The target was small ribosomal subunit protein bS16, from the Terrabacteria group.

Target sequence: MVKIRLRRVGAKHRPSYRVVVADSRSPRDGRFIEIIGHYNPLTDPSTVNINEEKALKWLKLGAQPTDTVYSLLRKSGIMDKSEHREGSKREAIADKETK

Starting minibinder sequence: MIEKLEKMSPKEQMAFMKKIASKSKELKVLGKTGERKYYRYLKKGDKSKAIDTLAMFILTMLEVLEDEQ

The two are predicted to dock like this:
């Protein structure tokens, strides 16, 4: 299974993160397949830069974002585009007939 | 996460994040920023944005915590 998750970078007292695609069986600080963005929650406003084309590519291939990455993708508008047909992980649970 | 936080009072929301923040120095750095931004939005009366902000920090901190284990 392929995941989209955060990978820590930055100094010990100044954490920031890269958004990476990695095999879920890989160690957390091990190999990753591709960097698709970065996220710094300590800036004001928080810095979020995700390559939309790369994100959509991996989501279409079935990559599973962590809850954190899912929220970042939704705030960036990327999940809206990905969810137009599938509703992501919430489609089976979420109810769409509400108007 | 947002749905879980919406069921809590502001005090409960902050206590929840602070419990996670206590687990390491890195998490405390994230928690201090999260607390500051959360109360900034609350003071503006923007409860929705305050909760959204807190949820984002909690999710970030939980993922970091998993990496530290």
């Amino acid at each position: 299974m392929v995941k989209i998750r955060l990978r820590r970078v930055g100094a010990k007292h100044r954490p920031s993160y890269r958004v990476v695609v990695a095999d879920s069986r890989s160690p957390r600080d091990g190999r990753f397949i591709e960097i698709i963005g970065h996220y710094n929650p300590l800036t004001d406003p928080s810095t979020v830069n995700i390559n939309e084309e790369k994100a959509l590519k991996w989501l279409k291939l079935g990559a599973q974002p962590t809850d954190t990455v899912y929220s970042l993708l939704r705030k960036s508008g990327i999940m809206d585009k990905s969810e137009h047909r599938e509703g992501s992980k919430r489609e089976a649970i979420a109810d769409k007939e509400t108007k | 996460m947002i749905e879980k936080l919406e069921k809590m009072s502001p005090k409960e929301q902050m206590a929840f994040m602070k419990k996670i923040a206590s687990k390491s120095k890195e998490l405390k750095v994230l928690g201090k920023t999260g607390e500051r931004k959360y109360y900034r939005y609350l003071k503006k009366g923007d409860k929705s944005k305050a909760i959204d902000t807190l949820a984002m920090f909690i999710l970030t901190m939980l993922e970091v915590l998993e990496d530290e284990q």

All structures and effects reported here were computed, not measured, and rest on how a model rated each predicted interface.

## Mutant 1: K37->H

K37->H, in binder helix 3, scored below the starting design, which remained the template. Lysine had hydrogen-bonded to target S46 and the backbone of P41 and T43, while packing against D44. Histidine kept only the packing, probably because it was too short to reach into this target loop.

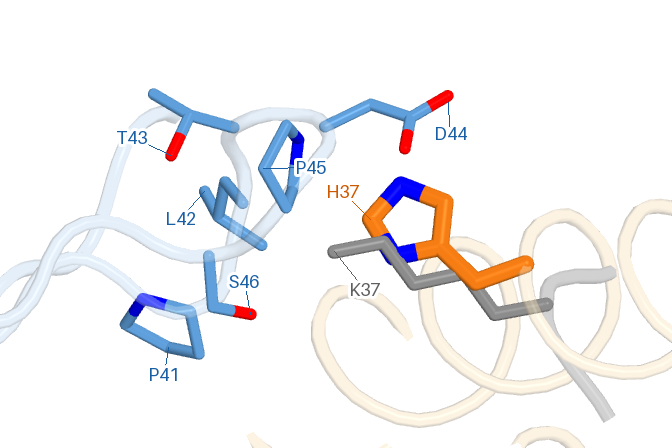
K37->H beside the target's P41 to S46 loop, with the old side chain gray, the new one orange and target residues blue. Throughout, dashed lines are the polar contacts of just the one model drawn; the discussion ignores those that don't recur across predictions.

## Mutant 2: E63->K

In helix 4, E63->K was predicted to be damaging. Glutamate had hydrogen-bonded to target T66, T68 and the L6 backbone, whereas lysine merely rested against L6 and Y17. The pose shifted, and the salt bridge from binder D52 to target K75 disappeared. This site seemed to need a hydrogen-bond acceptor, which lysine could not supply.

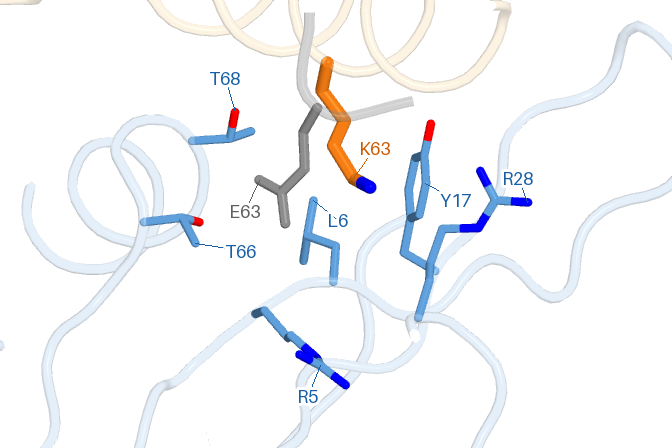
E63->K with target L6, Y17, T66 and T68.

## Mutant 3: L59->E/Q69->D

The pair L59->E/Q69->D scored below the template. In helix 4, glutamate kept the backbone hydrogen bond to target T68 and added a bond to S71, but lost leucine's packing on D67 and T68. At the binder's tail, aspartate gave up a marginal contact with target R28. The lost packing was a plausible cause, though the two effects could not be separated.

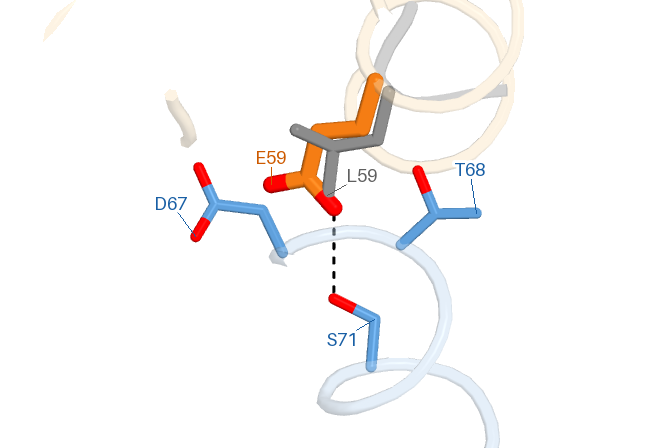
L59->E with target D67, T68 and S71.

## Mutant 4: E68->R

E68->R, at the end of helix 4, was predicted to be tolerated and was not kept. Glutamate had only grazed target R28, and arginine lay near the similarly charged R8. New contacts between the binder's first two residues and target D67 may have offset any repulsion.

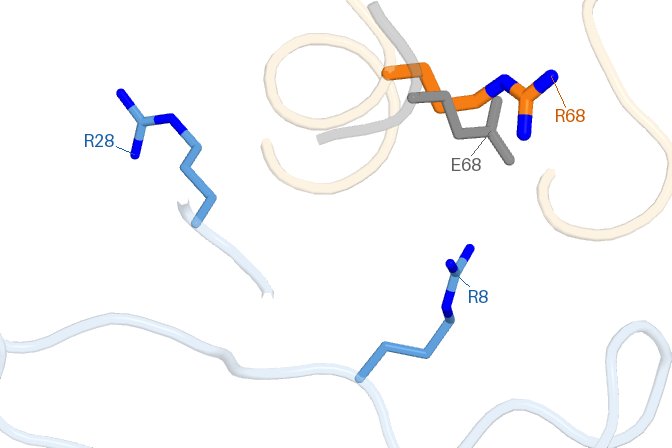
E68->R with target R8 and R28.

## Mutant 5: R40->K

With R40->K in helix 3, the mutant scored level with the template, which stayed unchanged. Both side chains formed a salt bridge with target D44, so either positive group appeared adequate.

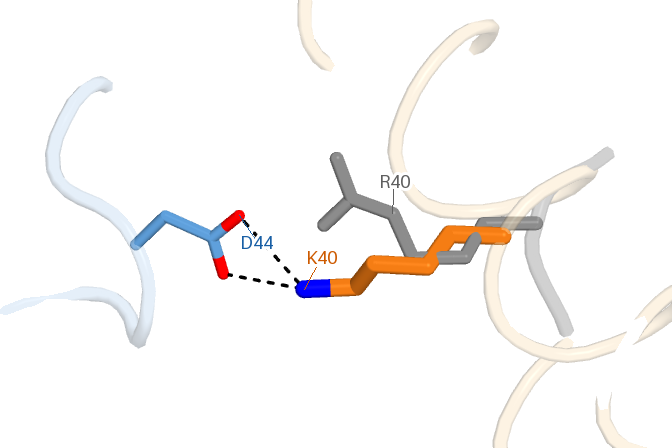
R40->K with target D44.

## Mutant 6: V29->I

V29->I, also in helix 3, was predicted to be advantageous and entered the template. Valine had packed against target P15 and L42, and isoleucine reached H13 as well. Its extra carbon probably covered more of this largely nonpolar patch.

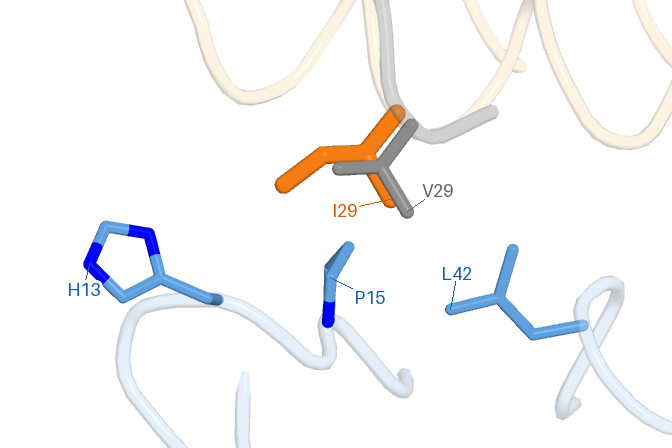
V29->I with target H13, P15 and L42.

## Mutant 7: L59->D

The single mutation L59->D scored below the template. Aspartate retained the packing and backbone hydrogen bond at target T68, but placed a negative charge beside D67, where leucine had packed. As with the earlier glutamate, an acid seemed a poor substitute for a nonpolar side chain here.

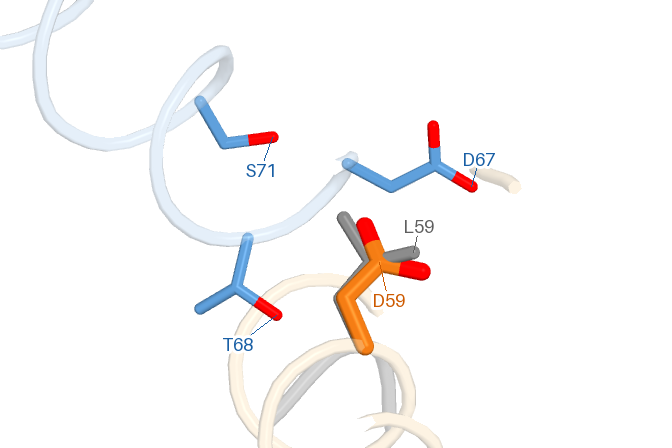
L59->D with target D67, T68 and S71.

## Mutant 8: K37->R/T60->I

Together, K37->R/T60->I were predicted to be damaging. Arginine preserved lysine's contacts and added a hydrogen bond to the backbone of target L42. In helix 4, isoleucine packed against target Y17, Y39 and P41 but lacked threonine's hydrogen bond to Y39, and binder M56 traded target T68 for Y39. The added contacts brought no net benefit, and neither mutation could be blamed alone.

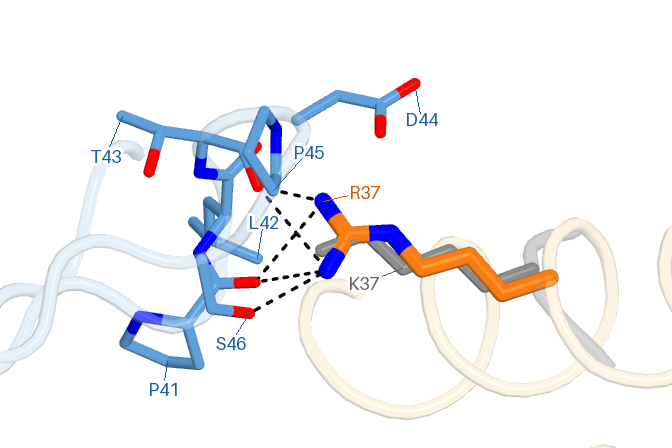
K37->R beside the target's P41 to S46 loop.

## Mutant 9: T60->N

T60->N scored above the template and was carried forward. Asparagine gave up threonine's hydrogen bond and packing with target Y39 and lay against Y17 instead, while binder L30 picked up a contact with target P15. Later models also showed a hydrogen bond from N60 to Y17, suggesting that a small neutral amide suited this tyrosine.

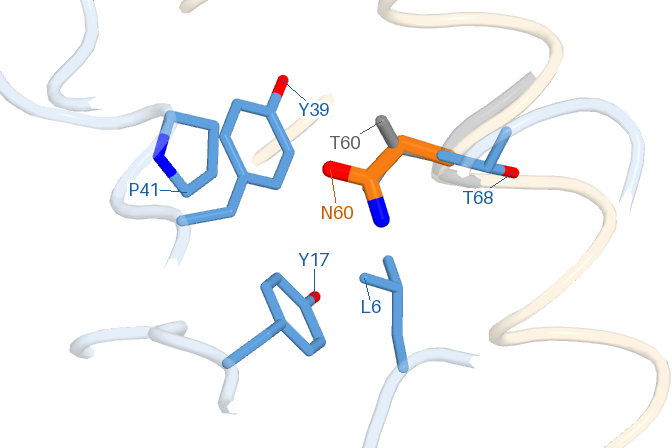
T60->N with target L6, Y17, Y39, P41 and T68.

## Mutant 10: K28->R

K28->R, in helix 3, was predicted to be severely damaging. Neither side chain made steady contact with the target. Elsewhere, binder M1 and I2 lost their hold on target D67 and Y70, while binder D52 formed a salt bridge with K75. The local contacts did not explain so large an effect.

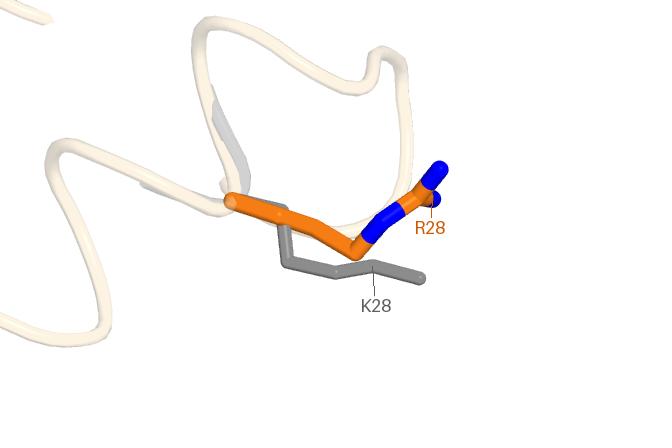
K28->R, with no target residue close enough to draw.

## Mutant 11: D46->N/A55->R

The combination D46->N/A55->R scored about the same as the template and was not adopted. Neither the binder loop position 46 nor position 55 in helix 4 engaged the target steadily before or after, consistent with the neutral result.

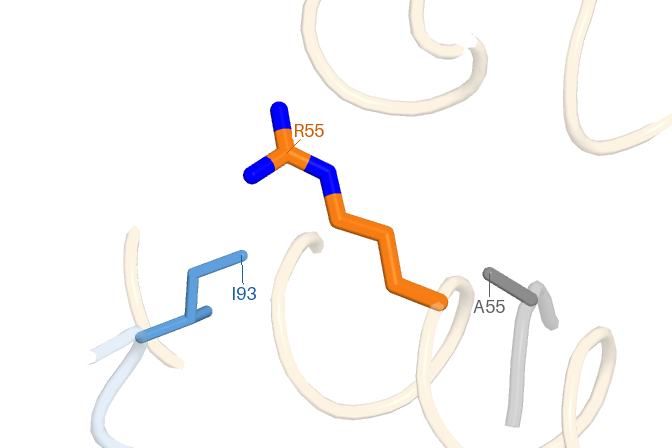
A55->R with target I93.

## Mutant 12: K4->R/Q13->L

K4->R/Q13->L, in helices 1 and 2, was predicted to be advantageous, and both mutations joined the template. Neither position had a steady target contact in either form. An effect on the binder's own fold was possible, but the contacts offered no explanation and neither mutation was tested alone.

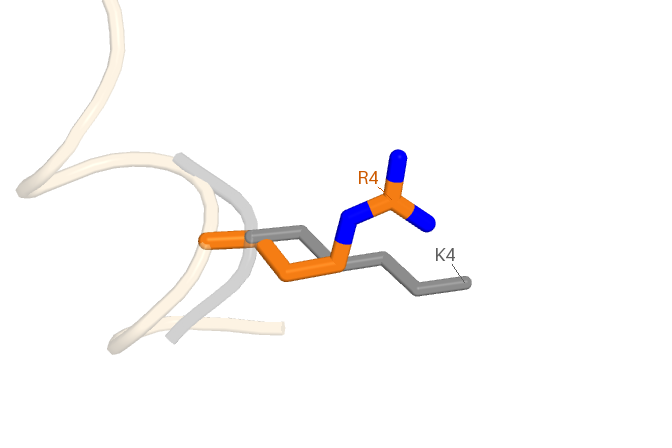
K4->R, with no target residue close enough to draw.

## Mutant 13: M1->S

At the binder's N-terminus, M1->S was predicted to be tolerated, leaving the template as it was. The backbone of methionine had hydrogen-bonded to target D67, which serine only brushed. That bond appeared dispensable on its own.

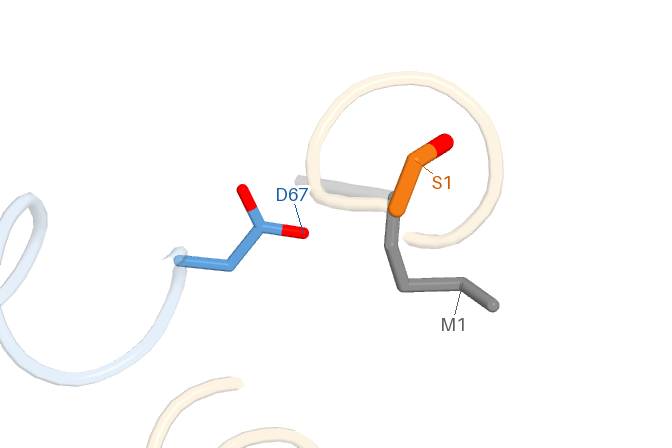
M1->S with target D67.

## Mutant 14: L59->M/E63->V

The double mutant L59->M/E63->V scored far below the template. It could not be placed reliably on the target, so its contacts were unknown. Valine could not have made glutamate's side-chain hydrogen bonds to target L6, T66 and T68, and methionine may have fitted D67 and T68 less well than leucine. Their separate contributions were unresolved.

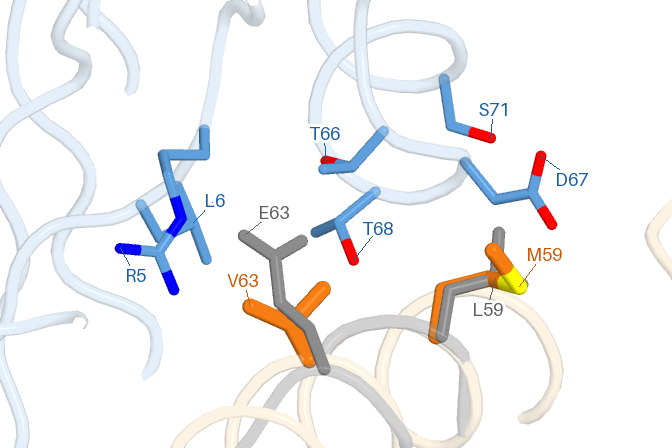
L59->M/E63->V laid onto the earlier design's pose, with target L6, T66, D67 and T68.

## Mutant 15: N60->E

For N60->E, the predicted effect was severely damaging. Asparagine had packed against and hydrogen-bonded to target Y17, whereas the mutant's binding pose was too uncertain to interpret. A longer, charged side chain may have been hard to accommodate among the target tyrosines, close to the binder's own E63.

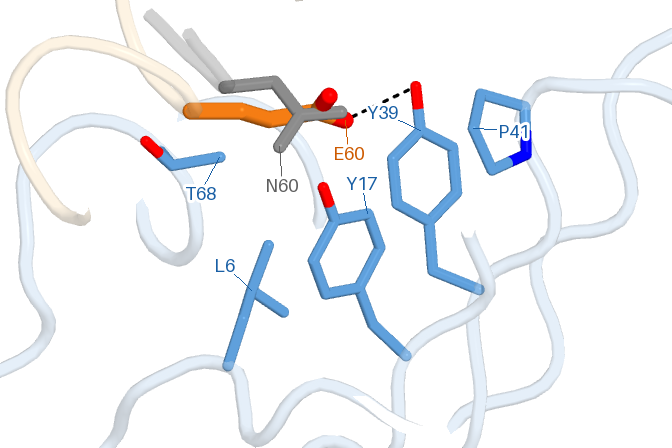
N60->E with target L6, Y17, Y39, P41 and T68.

## Mutant 16: T33->L

T33->L, in helix 3, scored on a par with the template and was not retained. Leucine kept threonine's packing on target L42 and extended it to P41, but binder E26 lost contact with target P15. The gain and loss may have cancelled.

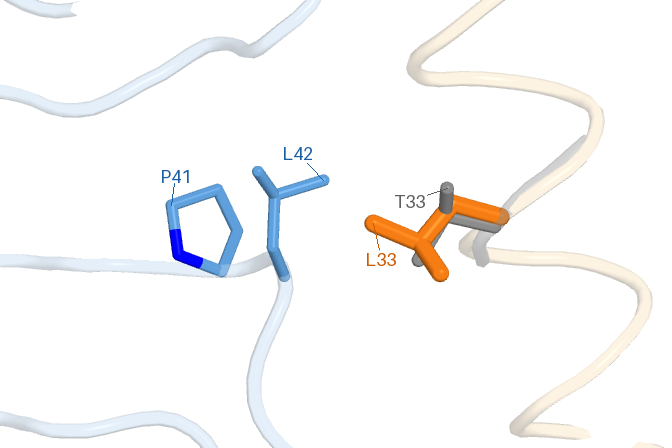
T33->L with target P41 and L42.

## Mutant 17: L59->H

L59->H scored far below the template. Histidine nonetheless kept leucine's packing on target D67 and T68 and the backbone hydrogen bond to T68, and binder M56 and N60 gained contacts. The contacts therefore did not account for the drop, although a flat, polar ring may have fitted less well than branched, nonpolar leucine.

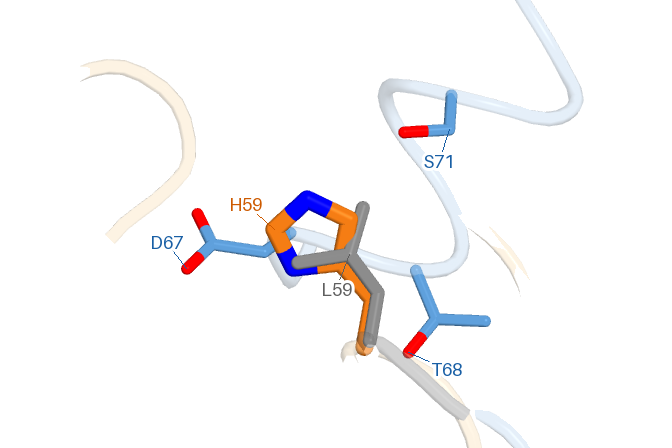
L59->H with target D67, T68 and S71.

## Mutant 18: M56->K

In helix 4, M56->K was predicted to be damaging. Methionine had packed against T68, S71 and L72 on a target helix. Lysine lost these contacts and lay against target K75, probably exchanging useful nonpolar packing for repulsion between positive charges.

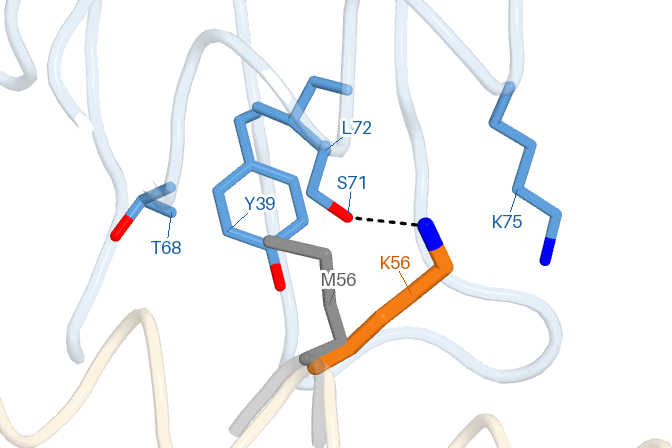
M56->K with target Y39, T68, S71, L72 and K75.

## Final design and target preferences

The best design was mutant 12, carrying K4->R/Q13->L/V29->I/T60->N. It scored far above the starting design, and its interface was predicted with confidence.

Final sequence: MIERLEKMSPKELMAFMKKIASKSKELKILGKTGERKYYRYLKKGDKSKAIDTLAMFILNMLEVLEDEQ

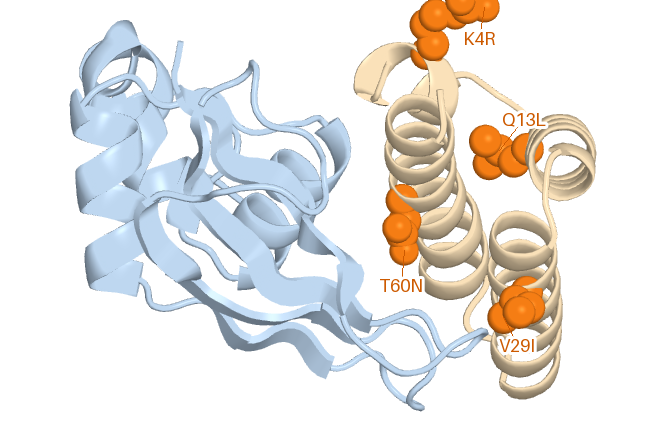
The final complex, with the target pale blue, the binder pale orange and side chains that differ from the start as orange spheres.

Binder helices 3 and 4 carried most of the modelled interface. On helix 3, the predictions favored isoleucine over valine at 29, against target H13 and P15, with L30 packing nearby and either threonine or leucine at 33. They favored lysine over histidine at 37, hydrogen-bonding into the target's P41 to S46 loop, and accepted arginine or lysine at 40, opposite D44.

On helix 4, the predictions favored nonpolar M56 and L59 against the target helix bearing T68, the neutral amide of N60 beside target Y17, and E63 as an acceptor for target T66, T68 and the L6 backbone. They argued against lysine at 56 or 63, acids or histidine at 59, and glutamate at 60. Away from the contacts, they preferred R4 and L13 as a pair and strongly disfavored arginine at 28, for reasons the interface did not reveal.